Scientist: The target is the peptidyl-prolyl cis-trans isomerase FKBP1A: MGVQVETISPGDGRTFPKRGQTCVVHYTGMLEDGKKFDSSRDRNKPFKFMLGKQEVIRGWEEGVAQMSVGQRAKLTISPDYAYGATGHPGIIPPHATLVFDVELLKLE

The starting nanobody, numbered sequentially along its chain, is: QLQLVESGGGLVQAGGSMRLSCAASRNVTGYIRGWHRQAPGKQRELVAKIYLDILYYADSVKGRFTISRDNTKNTVYLQMNSLKVEDTAVYYCAAQEIVMTPAYWGQGTQVTVSS

Here is the predicted structure of the unmutated complex.
């Protein structure tokens, strides 16, 4: 259980996020059946979070840390690394496996 | 930072109506926005939320409460009709990007429904 990272497009293979760095990403989040529930690309605004501060779901903390700058990857995240038994009513069902298409644009 | 400011609470007689507002300090169009409430001695509970065009209501308020938004004012509203004494609570506005673990919360506004 956890997060599986599958490369869609490679990054530089050497510049990886460290704890305390801000990751700048684009993402699209989907349910396991492919239904989109969120996308930073639809807002035309990259999303930023600081690695290691538990600002995002655990699947992102562990998954994005494995990505190098420029990489685009598919993150498959088990419920216990996402929203668990609670989900987000109306949006994410209980016990949902989530799929994210994440692109690590840069570190700051 | 994101600040949320609730307004519109107060005292109302049972059967009456009240509208709550929650103004955000910046653009929150892509956020999950919603209302929670906490009655004395109870845990905070989700009342209603809006995300894009998706609406959700707790069973206890369906048909009586309506959530809406005005993104040009960064504001979300809760229209509460046919109020009951059991709707008495502190109502909190929340906003959260779906991937973020912590939500932003307002200070809360008291709604008191008298019989």
């Amino acid at each position: 259980m956890g997060v599986q990272v599958e490369t869609i497009s490679p990054g530089d293979g050497r510049t990886f996020p460290k704890r305390g760095q801000t990751c700048v990403v684009h993402y699209t989040g989907m349910l396991e059946d492919g239904k989109k529930f969120d996308s930073s690309r639809d807002r035309n605004k990259p999303f930023k979070f600081m690695l290691g501060k538990q600002e995002v779901i655990r699947g992102w903390e562990e998954g994005v840390a494995q990505m190098s700058v420029g990489q685009r990857a598919k993150l498959t995240i088990s419920p216990d690394y996402a929203y668990g038994a609670t989900g987000h009513p109306g949006i994410i069902p209980p016990h949902a496996t989530l799929v994210f298409d994440v692109e690590l644009l840069k570190l700051e | 930072q994101l600040q949320l400011v609730e307004s519109g609470g107060g005292l109302v007689q049972a059967g009456g109506s009240m509208r709550l507002s929650c103004a955000a300090s910046r653009n929150v169009t892509g956020y999950i926005r919603g209302w929670h409430r906490q009655a004395p001695g109870k845990q905070r509970e989700l009342v209603a939320k809006i995300y894009l065009d998706i609406l959700y209501y707790a069973d206890s308020v369906k048909g009586r409460f309506t959530i809406s938004r005005d993104n040009t004012k960064n504001t979300v509203y809760l229209q509460m009709n046919s109020l009951k004494v059991e709707d008495t609570a502190v109502y909190y506005c929340a906003a959260q990007e779906i991937v973020m673990t912590p939500a932003y919360w307002g200070q809360g506004t008291q709604v008191t429904v008298s019989s």

All structures and changes in binding here are predictions, not measurements.

What does Y56N+M100N+T101H do to the binder?

Colleague: It is predicted to be strongly deleterious. In the starting binder, Y56 in CDR2 rests on target P89, while in CDR3, M100 lies against target F47 and E55, and T101 hydrogen-bonds to the target backbone at E55 and V56. The variant has no reliable pose, so the loss can't be traced to one substitution.

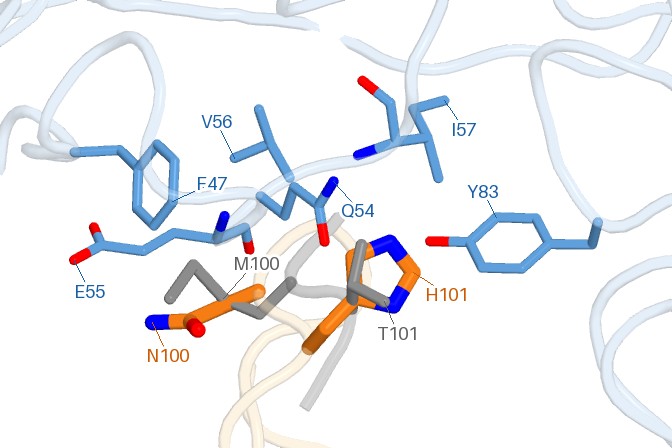
Binder substitutions T101H and M100N near target F47, E55 and V56, with old side chains gray, new ones orange and target residues blue. Dashes in these pictures mark polar contacts in a single prediction; the description keeps to bonds found in a majority of the models.

Scientist: How about Y51N+Y56F+M100K?

Colleague: It ranks lower than the start. In CDR2, N51 keeps the tyrosine's hydrogen bond to the backbone of target F37 but loses target D38, and F56 touches target G90 instead of P89. Binder K100 gains a salt bridge to target E55 and a hydrogen bond to the backbone of target K48. Losses may outweigh gains, but the three effects can't be separated.

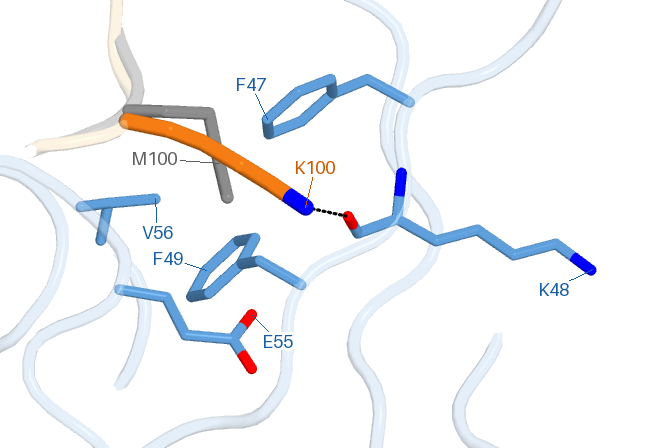
Binder M100K beside target F47, K48 and E55.

Scientist: What happens with I98Q, in CDR3?

Colleague: Predicted affinity decreases. Binder I98 nestles against target F37, D38, I91 and I92, with a backbone hydrogen bond to target Y83. Glutamine only grazes target Y27 and D38, and the pose shifts. A polar amide probably suits this largely nonpolar patch poorly.

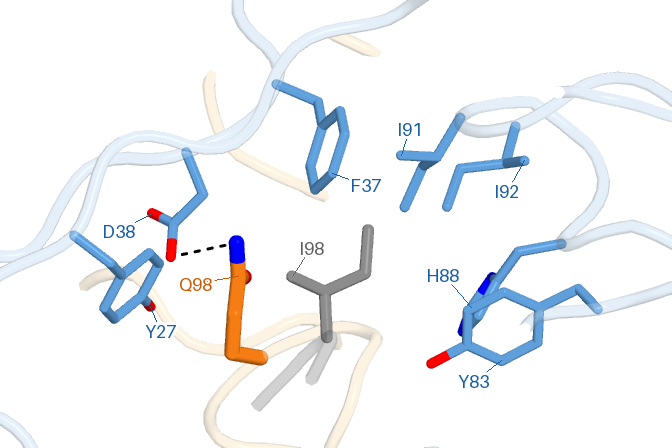
Binder I98Q among target F37, D38, Y83 and I91.

Scientist: And Y51H?

Colleague: That is predicted to be neutral, so the start remains the best design so far. Histidine keeps contact with target I91 but gives up the hydrogen bonds to target F37 and D38. Those bonds may be dispensable, or gains elsewhere, such as binder Q96 bonding to target H88, may compensate.

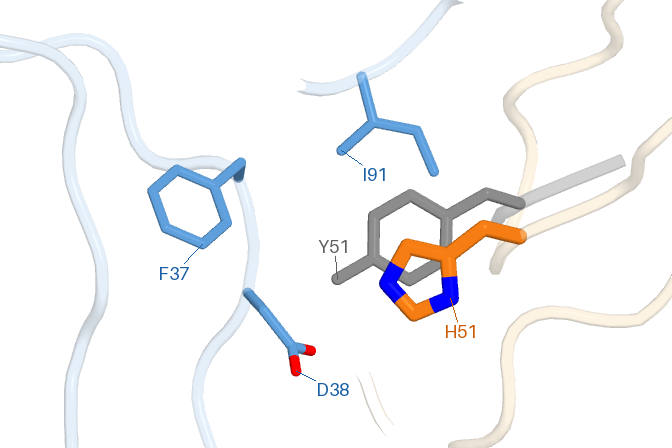
Binder Y51H with target F37, D38 and I91.

Scientist: What does Y56E do?

Colleague: It underperforms in silico. Glutamate still touches target P89 and adds G90, but binder L46 and K49 lose their packing against that proline, and K49 loses its hydrogen bond to target H88. The tyrosine ring may help seat its neighbours on this loop.

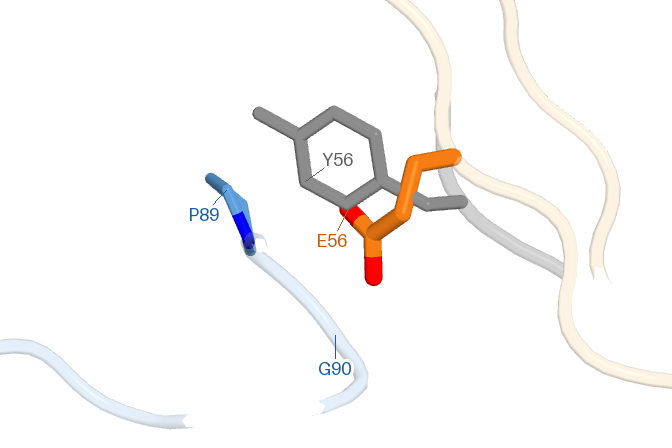
Binder Y56E beside target P89 and G90.

Scientist: How does G30D+L52Q fare?

Colleague: It ranks higher and becomes the best design so far. In CDR1, G30 hardly reaches target R43, whereas aspartate lies against it and forms a salt bridge. In CDR2, L52 has no consistent contact and Q52 just brushes target F37, while nearby binder I54 gains contact with target I91. The charge pair is a tempting explanation, but neither substitution is tested alone.

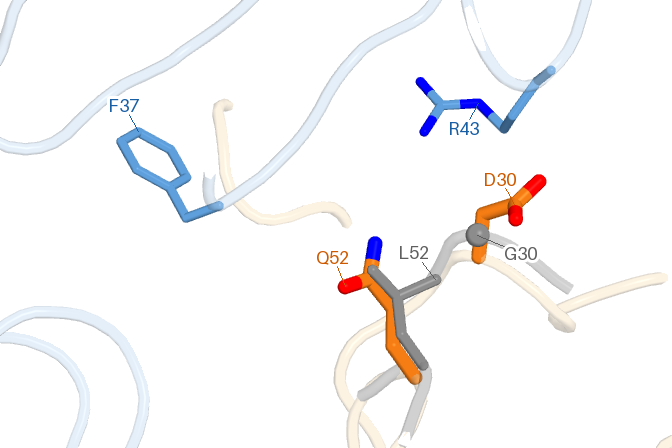
Binder G30D and L52Q with target R43 and F37.

Scientist: Building on that design, what about D30I?

Colleague: Predicted affinity is essentially unchanged, and D30 stays. Isoleucine still leans on target R43 but cannot form a salt bridge. That suggests the charge is not essential, and that nonpolar contact with the arginine serves about as well.

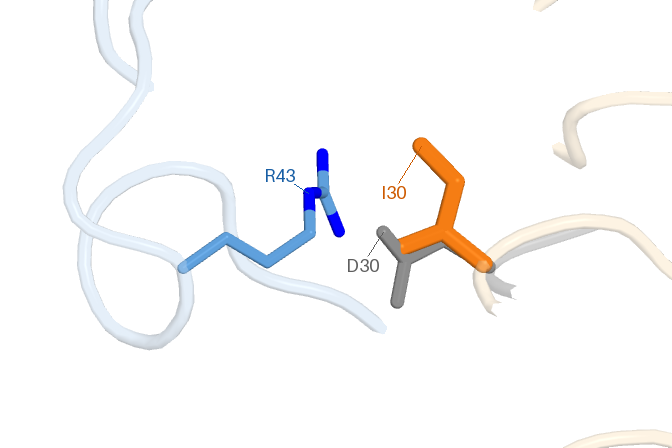
Binder D30I next to target R43.

Scientist: What comes of I98F+V99A?

Colleague: It is a poorer predicted binder than the best design so far. Binder V99 sits in an aromatic pocket of target Y27, F47, W60 and F100, its backbone bonded to that of target I57. Alanine loses those contacts, and the pose shifts, moving binder F98 over to target Y27, R43 and F47. The salt bridge from binder D30 also goes. Alanine may be too small to anchor the loop, though phenylalanine could contribute too.

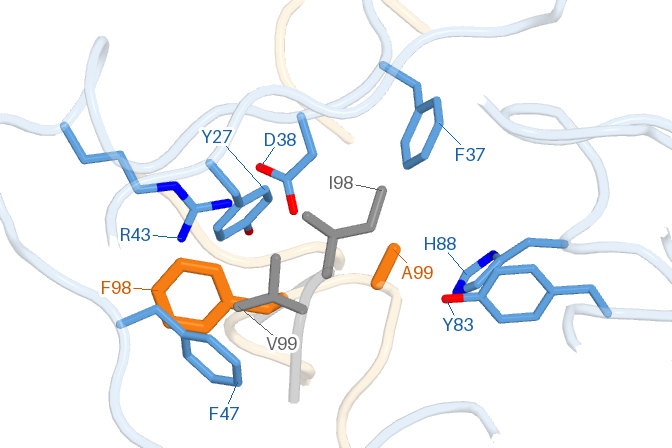
Binder V99A and I98F near target Y27, R43, F47 and Y83, with the old binder laid onto the new pose.

Scientist: And V99W+M100W?

Colleague: That ranks far lower. Binder W99 keeps the backbone bond to target I57 and reaches target F37, Y83 and I92, but loses the valine's contacts with target F47 and W60. Binder W100 touches the same residues as the methionine. Meanwhile binder Y51, I54 and I98 each lose an interaction, so the added bulk may unsettle the surrounding fit.

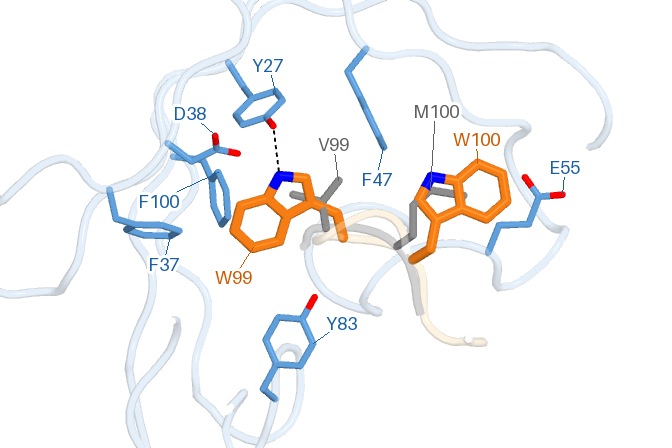
Binder V99W and M100W among target Y27, F47, E55 and F100.

Scientist: What about V99L?

Colleague: Predicted affinity increases, and L99 is carried forward. Leucine retains the contacts with target Y27, F47, W60 and F100 and the backbone bond to target I57, and now packs against I57 as well. One extra carbon seems to fill the pocket more fully without disturbing its surroundings.

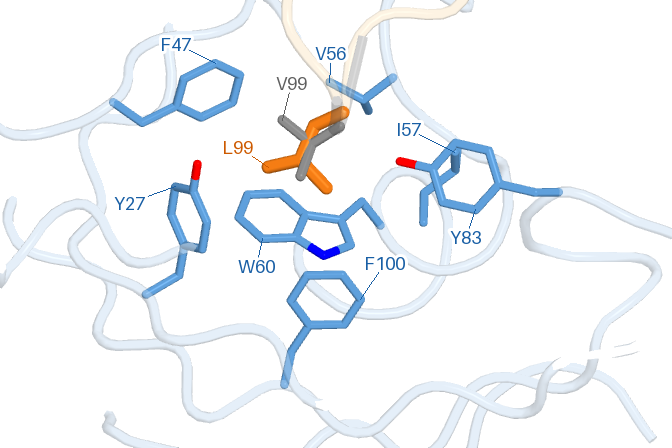
Binder V99L surrounded by target Y27, F47, I57, W60 and F100.

Scientist: From there, how does Y51P+L99Y do?

Colleague: It underperforms by a wide margin in silico. No dependable pose emerges, so I can't say what replaces the contacts of binder Y51 and L99. Proline could distort CDR2 and tyrosine could crowd the pocket, but this pair doesn't distinguish the two.

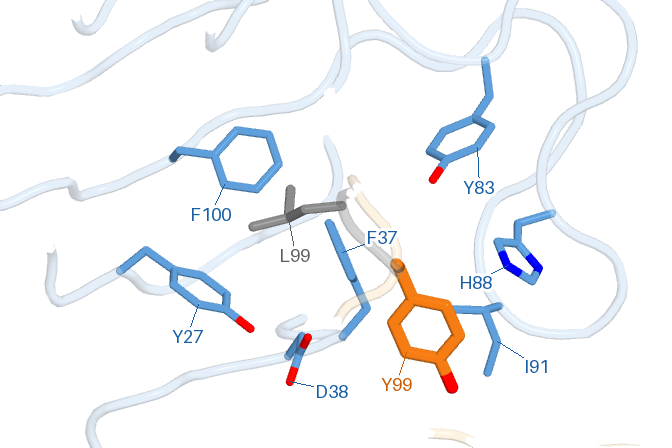
Binder L99Y with target Y27, F37, Y83 and F100.

Scientist: What is the effect of L99D?

Colleague: Predicted affinity decreases sharply, and again the binder can't be placed with confidence. Aspartate is close to leucine in size, but burying its charge among the target's aromatic rings would mean shedding water with little in return. That is the likely cost.

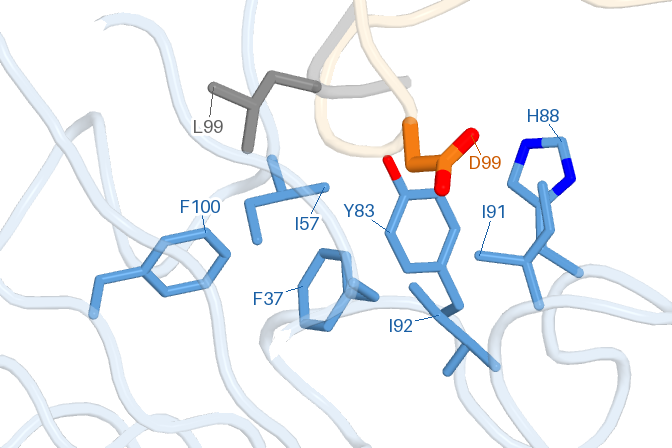
Binder L99D with target F37, I57, Y83 and F100.

Scientist: And I32L, in CDR1?

Colleague: It ranks lower. Both isomers touch target H88 and I91, so their own contacts don't explain it. However, binder K49, Y56 and Q96 lose interactions with target P89, G90 and H88 respectively. The different branching may alter how that whole loop is held.

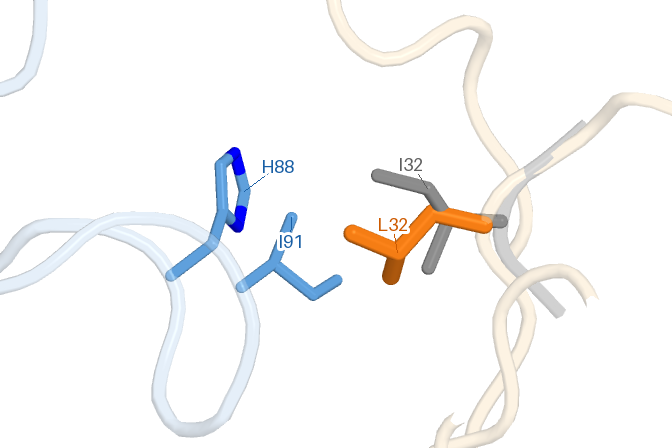
Binder I32L against target H88 and I91.

Scientist: What happens with Q96Y+L99V+T101F?

Colleague: It is a much poorer predicted binder. Binder Y96 rests on target H88 without the glutamine's hydrogen bond, and V99 loses both packing and backbone bonding to target I57. Binder F101 gains packing against target V56, I57 and Y83, which evidently doesn't compensate. Returning to valine probably costs something, but each substitution's share is unknown.

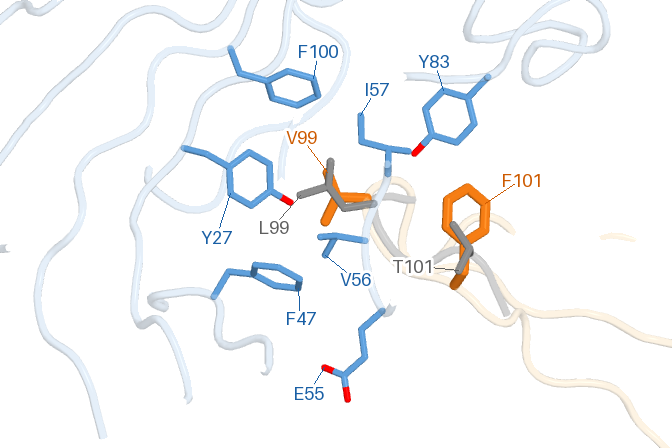
Binder L99V and T101F near target F47, V56, I57 and Y83.

Scientist: How does I98F do by itself?

Colleague: It is predicted to be highly deleterious. Phenylalanine keeps the isoleucine's contacts and adds packing against target Y83 and I91, while binder Y51 loses its bond to the backbone of target F37. These changes hardly account for so large a drop. The rigid ring may fit awkwardly, and touching more residues need not mean fitting better.

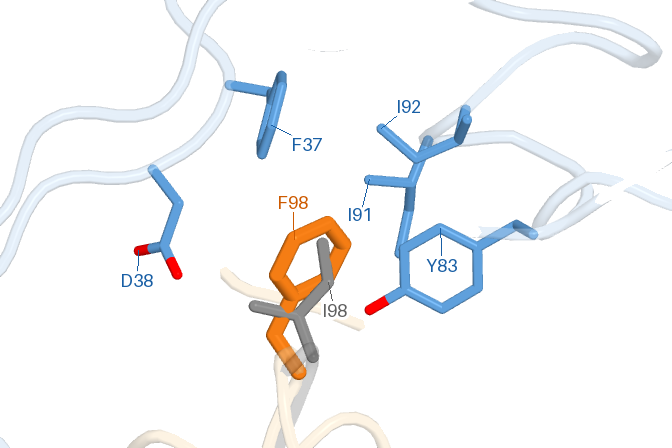
Binder I98F among target F37, Y83, I91 and I92.

Scientist: What about Y56Q?

Colleague: That ranks far below the best design so far. Here the tyrosine covers target P89 and G90, while glutamine reaches only P89. Binder L46 loses that proline, and binder K49 and Y51 lose hydrogen bonds to target H88 and D38 respectively. Since glutamate and uncharged glutamine both fall short, the missing ring is a likelier cause than charge.

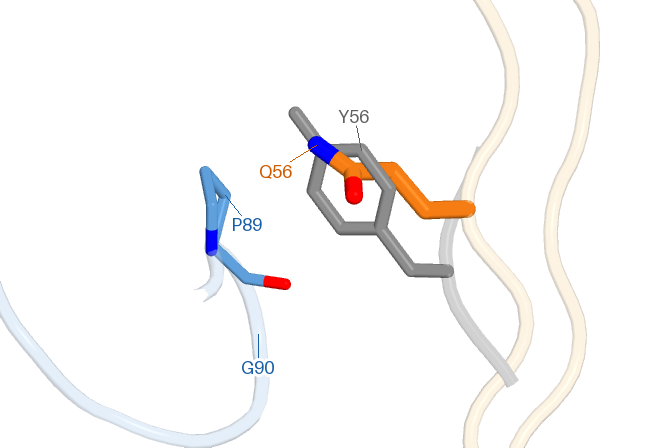
Binder Y56Q beside target P89 and G90.

Scientist: And Y51P alone?

Colleague: Predicted affinity decreases steeply, with no trustworthy pose to inspect. Proline removes the aromatic ring that lies against target D38 and I91. It also restricts the backbone and lacks an amide hydrogen, so it may deform CDR2.

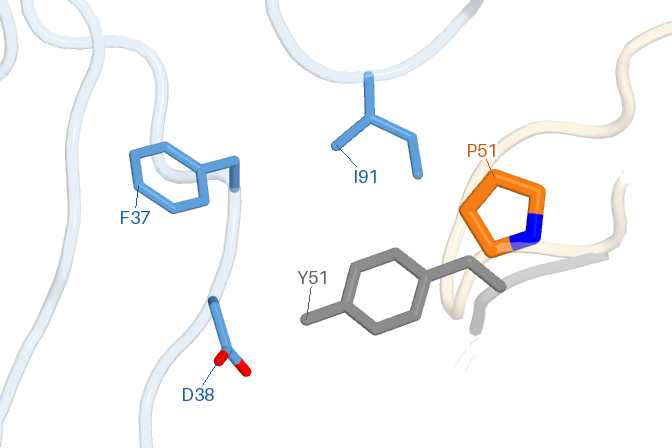
Binder Y51P near target F37, D38 and I91, with the variant laid onto the earlier design's pose.

Scientist: What does Y51F do?

Colleague: It outperforms the best design so far in silico and takes its place. Phenylalanine stays against target D38 and I91 without the tyrosine's hydrogen bonds to target F37 and D38. Elsewhere, binder D30 gains a salt bridge to target K45. Together with the neutral result for histidine, this suggests the aromatic ring matters more than the hydroxyl, whose bonds may not repay the cost of leaving water.

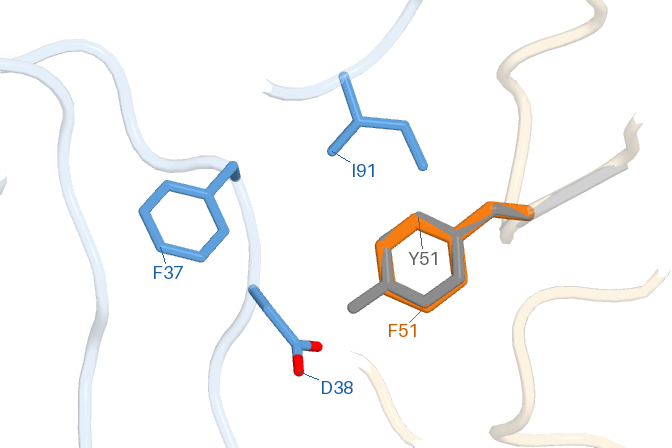
Binder Y51F with target F37, D38 and I91.

Scientist: On that background, how does I98L+M100K+P102K fare?

Colleague: It is predicted to be beneficial, and all three are kept. Binder L98 retains target F37 and D38 and adds packing against Y83, H88 and I91. Like methionine, K100 lies along target F47 and E55, but it also reaches target F49 and V56, bonds to the backbone of target K48 and forms a salt bridge with E55. Binder K102 loses the proline's contact with E55 and finds no steady partner. No single substitution can take the credit, especially as M100K also appears in an earlier, lower-ranked design.

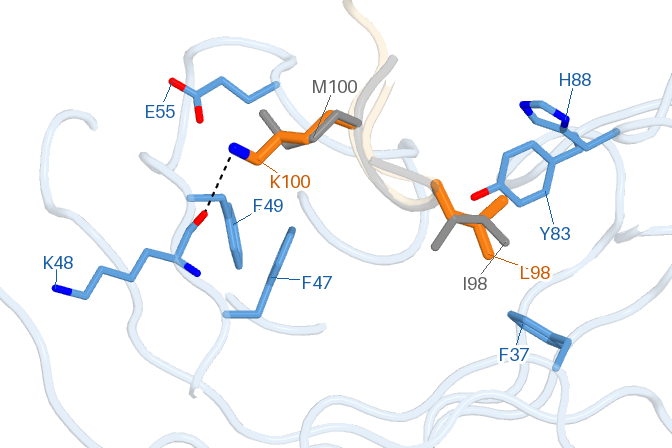
Binder I98L and M100K among target F37, F47, K48, E55 and Y83.

Scientist: Which design is best overall?

Colleague: That one, which carries G30D+Y51F+L52Q+I98L+V99L+M100K+P102K. It ranks far higher than the start, and its interface is predicted with confidence. Its sequence is: QLQLVESGGGLVQAGGSMRLSCAASRNVTDYIRGWHRQAPGKQRELVAKIFQDILYYADSVKGRFTISRDNTKNTVYLQMNSLKVEDTAVYYCAAQELLKTKAYWGQGTQVTVSS

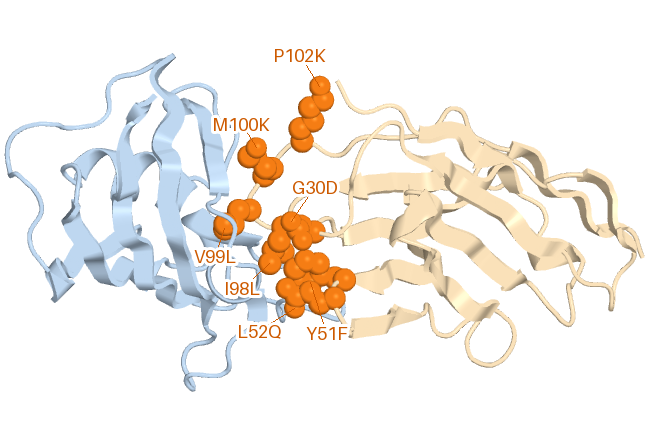
The whole final complex, with the target pale blue, the binder pale orange and side chains that differ from the start as orange spheres.

Scientist: So what does this target want from a binder?

Colleague: The predictions favor a CDR3 with medium-sized aliphatic side chains at its centre. The clearest case is leucine at binder 99, in the pocket of target Y27, F47, I57, W60 and F100. Leucine or isoleucine suits binder 98, against target F37 and D38. Backbone hydrogen bonds from binder 98, 99 and 101 to target Y83, I57 and E55 hold the loop in place. Lysine at binder 100 complements target E55, though its benefit is not isolated.

Around that core, they favor phenylalanine at binder 51, and keeping binder I32 and Y56, which join K49 and Q96 in holding the target loop from H88 to I91. At binder 30, aspartate and isoleucine serve about equally against target R43.

They argue against charge at binder 99, glutamine or phenylalanine at 98, proline at 51, leucine at 32, and glutamate or glutamine at 56. Alanine and large aromatics at binder 99 also look unfavorable, though they appear only alongside other substitutions. Throughout, a fitting shape seems to count for more in predicted affinity than simply adding contacts.